# Minibinder variants against a DUF1819 domain-containing protein

The target was a DUF1819 domain-containing protein from Gammaproteobacteria.

Target sequence: MKTEKYRMSFTAGTLLLQESVSIAEIYLETGDWDEVRDEVISRNILQARIESTAKRICLELCARLKYLHEDELELLVEGDHQEQAYLLWLAVCRCYRFIYEFSTEIIREHFLTLKYDLHHEDYDAFFNAKIEWHEELEKITDSTSYKLRQVLFKMLHEAELLNTNNSIIPAMLSSRLIDVICKHSAQDLRIYPVMDSQLQGCG

Starting binder sequence: MTEEERQKQILDTKLMLLGVLIGQQIAQNMTKAVKKSPIRSQEALEAIKEIKEELDKMEIATKEIIAELES

Backbone model:
């Protein structure tokens, strides 16, 4: 049986909240991702010393943001910091199936069973378990695997889903955030560590 | 202590830890609100910092209790 291969190229940057919001603002003004790329580079929005680094990061952030619907992008631009962080986490989860599955199968499962610690060993066990159906993971070196884990945990901190002691933080989803995500895909709300009762009216 | 009593204490302590984690999130949101205000009160920021420090101590203490009960 063949399953869809994981894309594991998420180490180009962490959540990059301010940069992502700036890129989203430009997209909402222009409506054209090619113009976004040109403006980001010409204005040095990413403040990179090397243009090739700026182009690589811009490509990654645009790829993530393309997974947000227009009204989700509008909330990303207009929302508070926490709403922005949660929407960027959603974009990352939609962009990377591996991360989506880690969020729903490990983080949420831990939260629902009152296991608030998230250890590096939980990531390693998840990674190794996925090799059975995803042989592409066997090709990843130990150094790359370490980097992938490091970036993922940093994104979780930036998304306000882990505290500095690596405890899972209950997500505080605003009503408008729930509404905009639910309109497009109610199941995606399961990436957040929340109880089903907190998702009132959705689904 | 019976196993049933031990499991109830573990559950109760885990629920206390959930409350601590919610408290930490609230304190962080209060910090953001004070910093966004035109009147950025240093006294308010200092009070919130003390609350965050106490919540961090409570997180550590409740985790130690859970670990002891589960050993």
């Amino acid at each position: 049986m063949k399953t869809e291969k994981y894309r594991m190229s998420f180490t180009a940057g962490t959540l990059l909240l301010q940069e992502s919001v700036s890129i989203a603002e430009i997209y909402l003004e222009t409506g054209d991702w090619d113009e976004v790329r040109d403006e980001v580079i010409s204005r040095n929005i990413l403040q990179a010393r090397i243009e090739s680094t700026a182009k690589r990061i811009c490509l990654e952030l645009c790829a993530r943001l393309k997974y947000l619907h227009e009204d989700e992008l509008e909330l990303l631009v207009e929302g508070d910091h926490q709403e922005q962080a949660y929407l960027l986490w959603l974009a990352v989860c939609r962009c990377y199936r591996f991360i989506y599955e880690f969020s729903t199968e490990i983080i949420r499962e831990h939260f629902l069973t009152l296991k608030y610690d998230l250890h590096h060993e939980d990531y390693d066990a998840f990674f190794n378990a996925k090799i059975e159906w995803h042989e592409e993971l066997e090709k990843i070196t130990d150094s790359t695997s370490y980097k992938l884990r490091q970036v993922l945990f940093k994104m979780l901190h930036e998304a306000e889903l882990l505290n500095t002691n690596n405890s899972i933080i209950p997500a505080m989803l605003s009503s408008r955030l729930i509404d905009v995500i639910c309109k497009h895909s109610a199941q995606d709300l399961r990436i957040y560590p929340v109880m089903d009762s907190q998702l009132q009216g959705c689904g | 202590m019976t196993e049933e009593e031990r499991q109830k204490q573990i559950l109760d302590t885990k629920l206390m830890l959930l409350g601590v984690l919610i408290g930490q999130q609230i304190a962080q949101n209060m910090t953001k609100a004070v910093k966004k205000s035109p009147i950025r009160s240093q006294e308010a920021l200092e009070a919130i910092k003390e609350i965050k420090e106490e919540l961090d101590k409570m997180e550590i203490a409740t985790k130690e209790i859970i670990a002891e009960l589960e050993s």

All structures and binding outcomes described here were computed rather than measured.

## Helix 1 and the connecting loop

Round 1 combined L17->Y, Q25->V and N29->M in binder helix 1. L17 had rested against target Y116, Q25 had hydrogen-bonded to target Y86 and contacted I169 and M172, and N29 had grazed target Q82 and M172. The binder ended up with far worse predicted binding. It could not be placed reliably on the target, so the cause remained unclear.

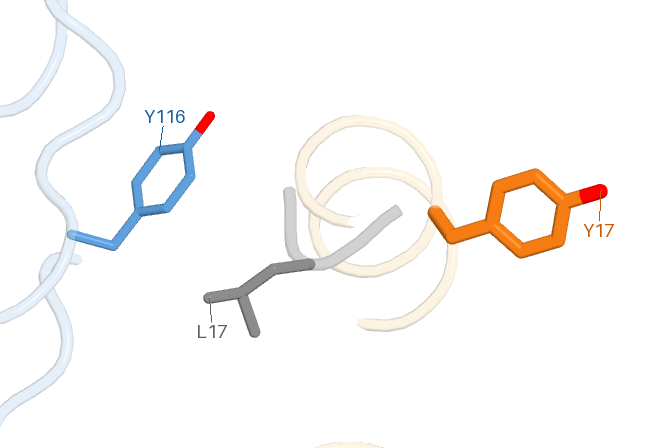
L17->Y near target Y116, overlaid on the earlier design's pose, with the old side chain gray, the new one orange and target residues blue. These views use one predicted model apiece and draw its polar contacts as dashes; the text goes by what most predictions agree on, which may be fewer bonds.

Round 2 made I39->D in the binder's loop and A67->K in helix 2, where neither residue had touched the target consistently. The variant's predicted affinity was about the same as that of the working design, still the starting sequence. Neither new charge found a steady partner on the target, and neither was kept.

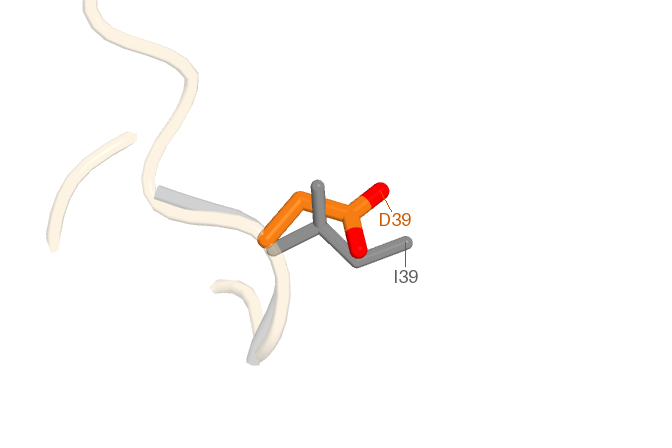
I39->D, with no target residue close enough to be drawn.

## The polar patch at target N163, N165 and S167

Round 3 paired I26->F with E59->T. Binder I26 had brushed target M172, while binder E59 had hydrogen-bonded to target N163, N165 and S167. In consequence, predicted binding worsened greatly, and no dependable bound arrangement emerged. Threonine may have been too short to reach the polar patch, although the added bulk at position 26 could also have mattered.

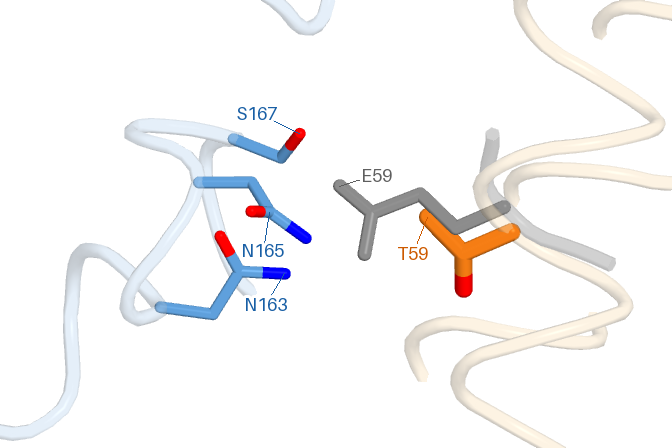
E59->T with target N163, N165 and S167.

Round 4 made N29->H, D56->N and E59->R. Binder N29 had lain at the edge of target Q82 and M172, while D56 had hydrogen-bonded to target N165, and E59 to the whole polar patch. Once these changes were made, the modelled interaction was severely undermined. The binder's placement became uncertain, possibly because its acidic hydrogen-bond acceptors had been replaced.

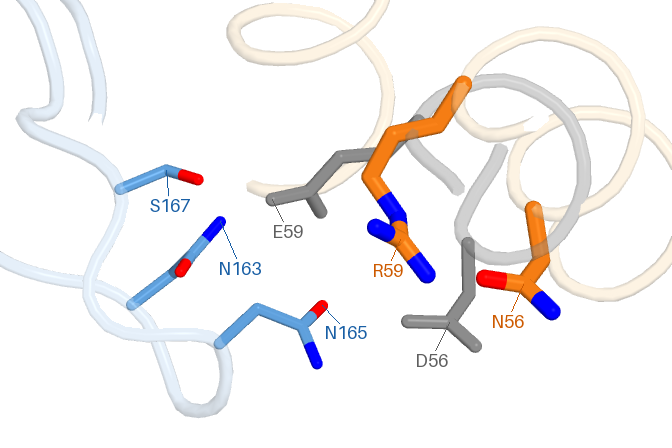
E59->R and D56->N with target N163, N165 and S167.

Round 5 introduced Q24->T, Q25->L and E59->H. The old residues had hydrogen-bonded to target N163, Y86 and the polar patch, respectively. Together, the changes gave a badly compromised predicted affinity. With no trustworthy complex to inspect, the loss could not be assigned to any one of them.

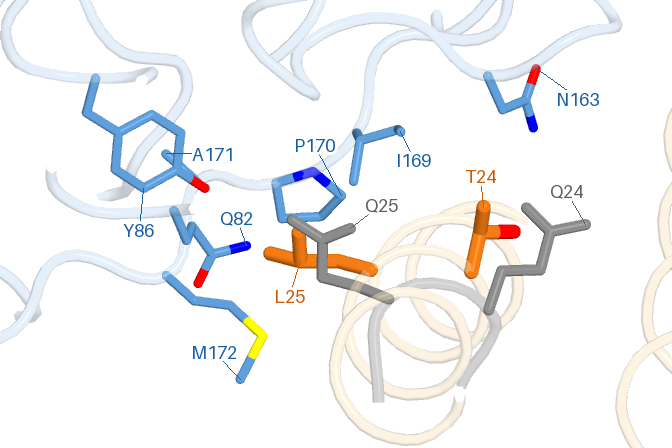
Q25->L and Q24->T, overlaid on the earlier design's pose, near target Y86, N163, I169 and M172.

## The surface around target F111, L114 and Y116

Round 6 made L15->F and L17->F, replacing leucines that lay against target L114 and Y116, respectively. This variant ended up binding worse in the prediction. Each ring kept its leucine's partner, but hydrogen bonds from binder Q25 to target Y86 and from binder D56 to target N165 disappeared. The larger side chains may have shifted how the binder sat.

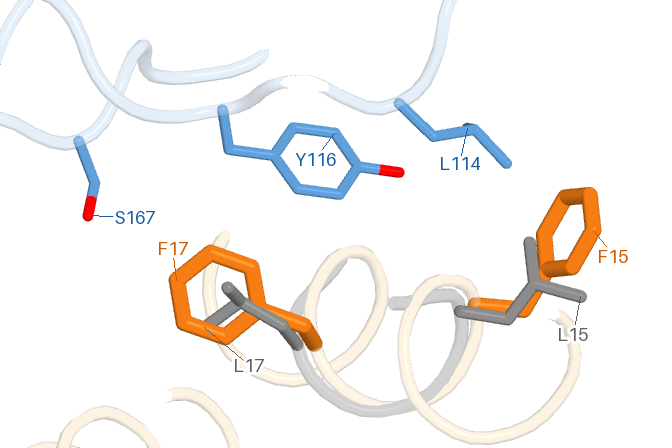
L17->F and L15->F with target L114, Y116 and S167.

Round 7 applied L18->Y and K36->R to the starting sequence. Binder L18 had nestled among target F111, Y116 and P170, whereas K36 had no lasting contact. Predicted affinity was higher, and this variant became the working design. Y18 retained the leucine's partners, reached target L114 and hydrogen-bonded to the backbone of target F111, while R36 skimmed target H81. The tyrosine's added contacts may have helped, but neither change was tested alone.

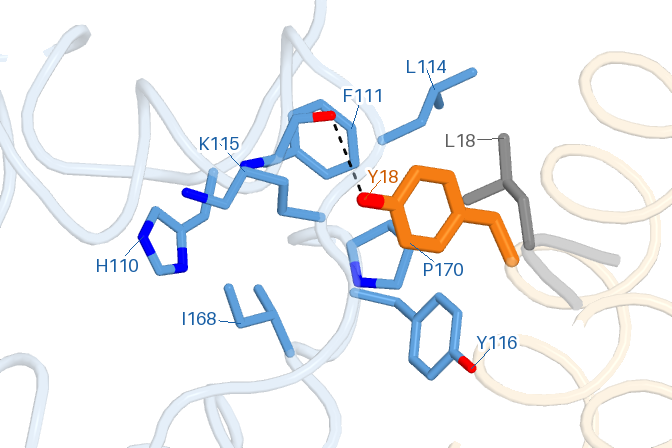
L18->Y among target residues including F111, L114, Y116 and P170.

Round 8 combined L17->F, at the contact with target Y116, and E59->S, at the hydrogen bonds to target N163, N165 and S167. With this pair, predicted binding worsened. F17 touched target Y116 and S167, but S59 made no steady contact, and binder K63 lost its hydrogen bond to target S167. Serine was probably too short, though phenylalanine at 17 had also accompanied the decline in round 6.

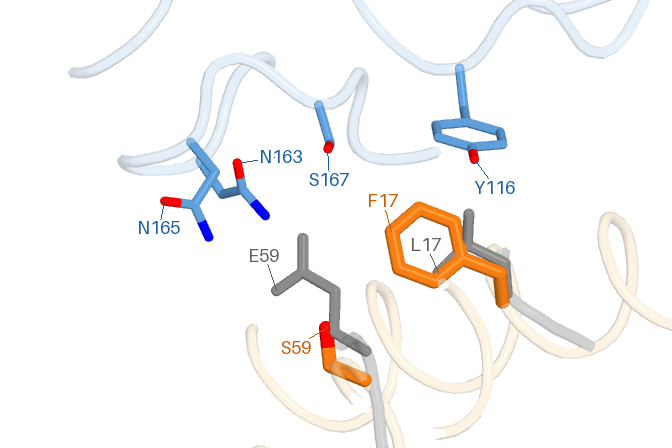
E59->S and L17->F with target Y116, N163, N165 and S167.

## The middle of helix 1 and target I169 to M172

Round 9 made Y18->L, Q25->G and N29->Q. Binder Y18 had engaged target F111, L114, Y116 and P170. Q25 had by then hydrogen-bonded to target E160 and leaned on M172, and N29 had grazed target Q82, E160 and M172. After these changes, the modelled interaction was strengthened, and all were carried forward alongside R36.

L18 lacked the tyrosine's backbone bond, and G25 and Q29 made only glancing contacts. However, binder L21 now reached target Y116 and I169, and binder K14 gained a backbone hydrogen bond to Y116. Removing the side chain at 25 may have let the helix settle more snugly, although glycine's contribution was not isolated.

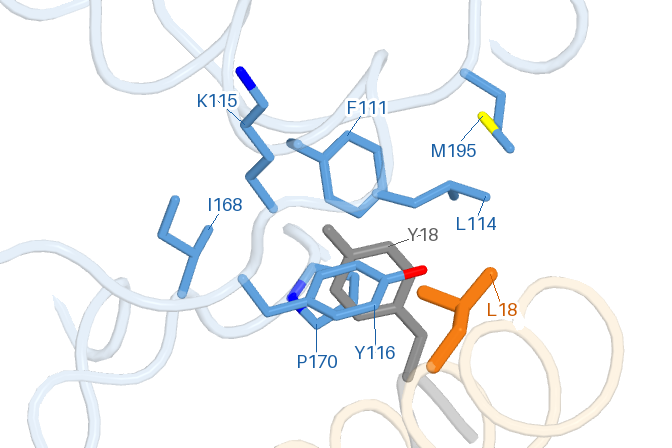
Y18->L among target residues including F111, L114, Y116 and P170.

Round 10 introduced L21->F, Q29->M and K32->A. Binder L21 had contacted target Y116, I169 and P170, Q29 had brushed target D80, Q82 and M172, and K32 had lain along target H81. The combination gave a compromised predicted affinity. F21 added target S167, M29 rested on target M172 and A32 met target D80, but binder I22 lost target P170, and binder R36 lost target H81 and Q84. The new contacts seemingly displaced more useful ones.

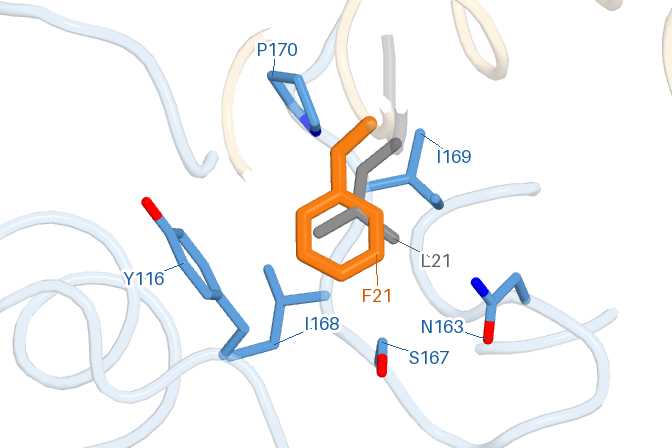
L21->F among target residues including Y116, S167, I169 and P170.

Round 11 paired L18->I with Q24->R. Binder L18 had fitted against target F111, Y116 and P170, and Q24 had hydrogen-bonded to target N163. The binder ended up with far weaker predicted binding and no well-defined position on the target. Isoleucine's branching near the backbone or arginine's length and charge could have spoiled the fit.

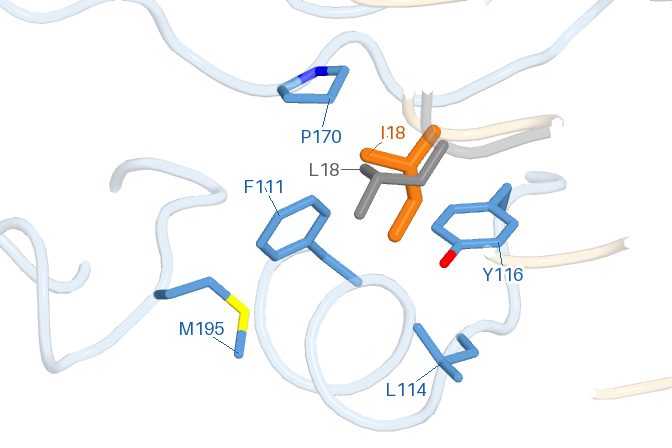
L18->I with target F111, L114, Y116, P170 and M195.

## Both helices beside target Y116 and S167

Round 12 made K35->E and E59->Y. Binder K35 had no regular partner on the target, while E59 had hydrogen-bonded to target N163, N165 and S167. Computed affinity was higher than that of the working design, and both changes were kept. Y59 lay against target N165 and S167 and hydrogen-bonded to S167, whereas E35 stayed out of steady contact. A ring covering the patch may have outweighed the lost hydrogen bonds, but a longer-range charge effect from E35 could not be excluded.

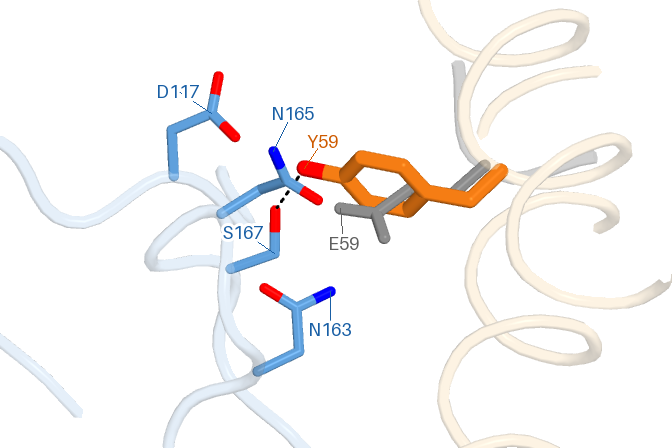
E59->Y with target D117, N163, N165 and S167.

Round 13 combined K14->R and L17->P. Binder K14 had touched target L114 and made a backbone hydrogen bond to target Y116, which L17 also contacted. Here, predicted binding worsened sharply. Both new residues retained those contacts, but binder L21 lost target I169 and binder Y59 lost target N165. Proline, which cannot donate a helical backbone hydrogen bond, probably distorted helix 1.

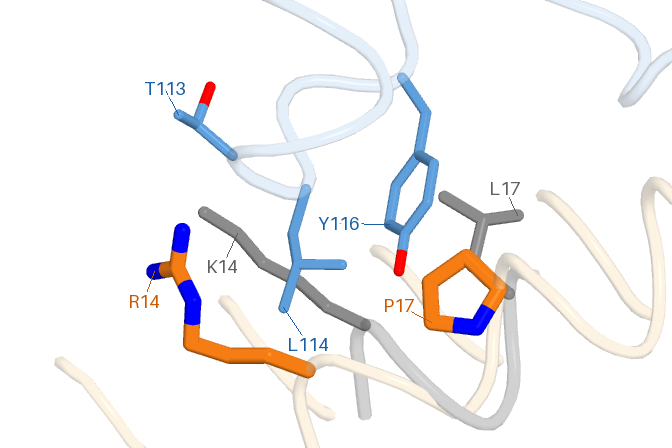
K14->R and L17->P with target T113, L114 and Y116.

Round 14 made I26->F, at a faint contact with target M172, and Y59->I, replacing the ring over target N165 and S167. Once both were in place, the modelled interaction was heavily undermined. F26 sat against target M172, but I59 only skimmed target N163 and S167. Isoleucine likely lacked the necessary reach and polar tip, although F26 had also featured in the large loss of round 3.

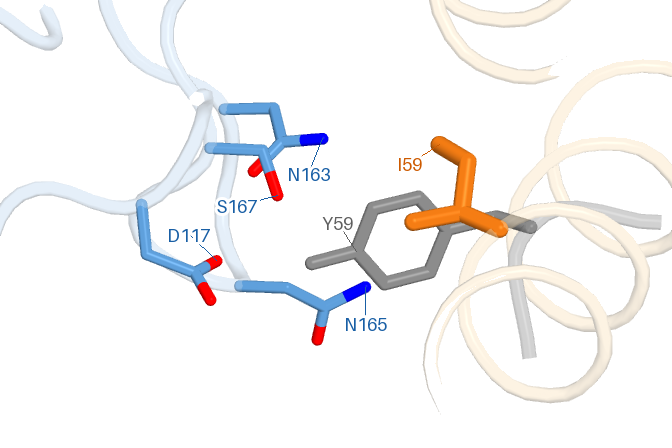
Y59->I with target D117, N163, N165 and S167.

## Helix 1 beside target M172 and H81

Round 15 introduced G25->P and T31->E. Binder G25 had lightly touched target I169 and M172, and T31 had no stable contact. The pair gave a severely compromised predicted affinity. Contacts at both positions were unchanged, but binder L21, Q24 and Q28 lost their interactions with target I169, N163 and E160, respectively. A proline-induced bend in the helix was a plausible cause.

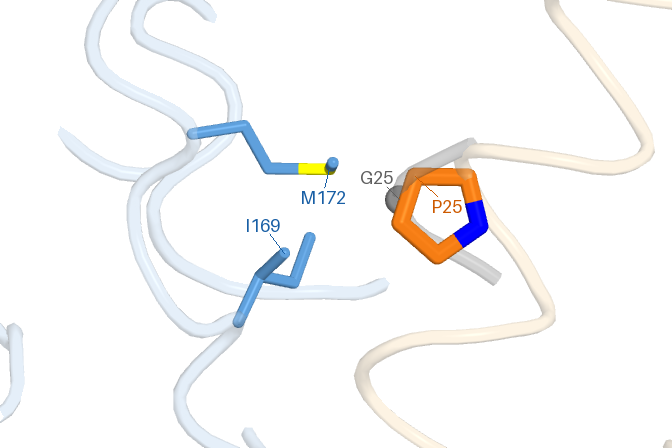
G25->P with target I169 and M172.

Round 16 made I26->V and K32->M, where the old residues had grazed target M172 and rested on target H81, respectively. The binder was predicted to bind about as well as before, and the working design was retained. Both contacts persisted, suggesting that position 32 relied more on side-chain length than on charge.

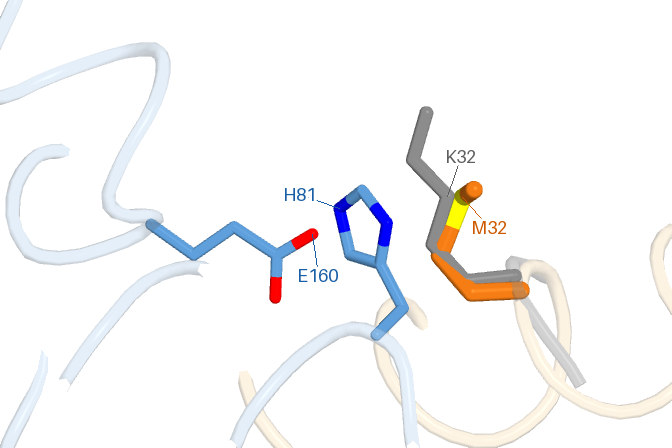
K32->M with target H81 and E160.

## The interface as a whole

The best design was that of round 12, with far better predicted binding than the start. It carried Q25->G, N29->Q, K35->E, K36->R and E59->Y.

Final binder sequence: MTEEERQKQILDTKLMLLGVLIGQGIAQQMTKAVERSPIRSQEALEAIKEIKEELDKMYIATKEIIAELES

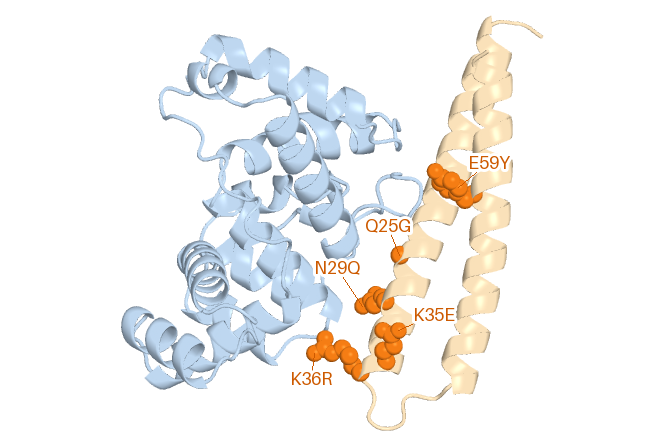
The final complex, with the target pale blue, the binder pale orange and side chains that differ from the start shown as orange spheres.

The predictions favored an aliphatic face on binder helix 1, with L17, L18, L21 and I22 covering target F111, Y116, I169 and P170, and glycine at 25. Position 18 also accepted tyrosine. Long polar side chains flanked this face: binder K14 met target L114 and Y116, Q24 bonded to target N163, Q28 met target E160, and R36 engaged target H81 and Q84. Lysine or methionine at 32 suited target H81. On helix 2, the favored design placed tyrosine at 59 across target N165 and S167, with K63 forming a salt bridge to target D117.

The predictions disfavored binders with proline in helix 1, aromatic rings at 15, 17, 21 or 26, isoleucine at 18, threonine or arginine at 24, or valine or leucine at 25. Serine, threonine, isoleucine, histidine and arginine at 59 also appeared only in variants with weaker predicted binding. Because every round combined changes, these preferences at single positions remained inferences.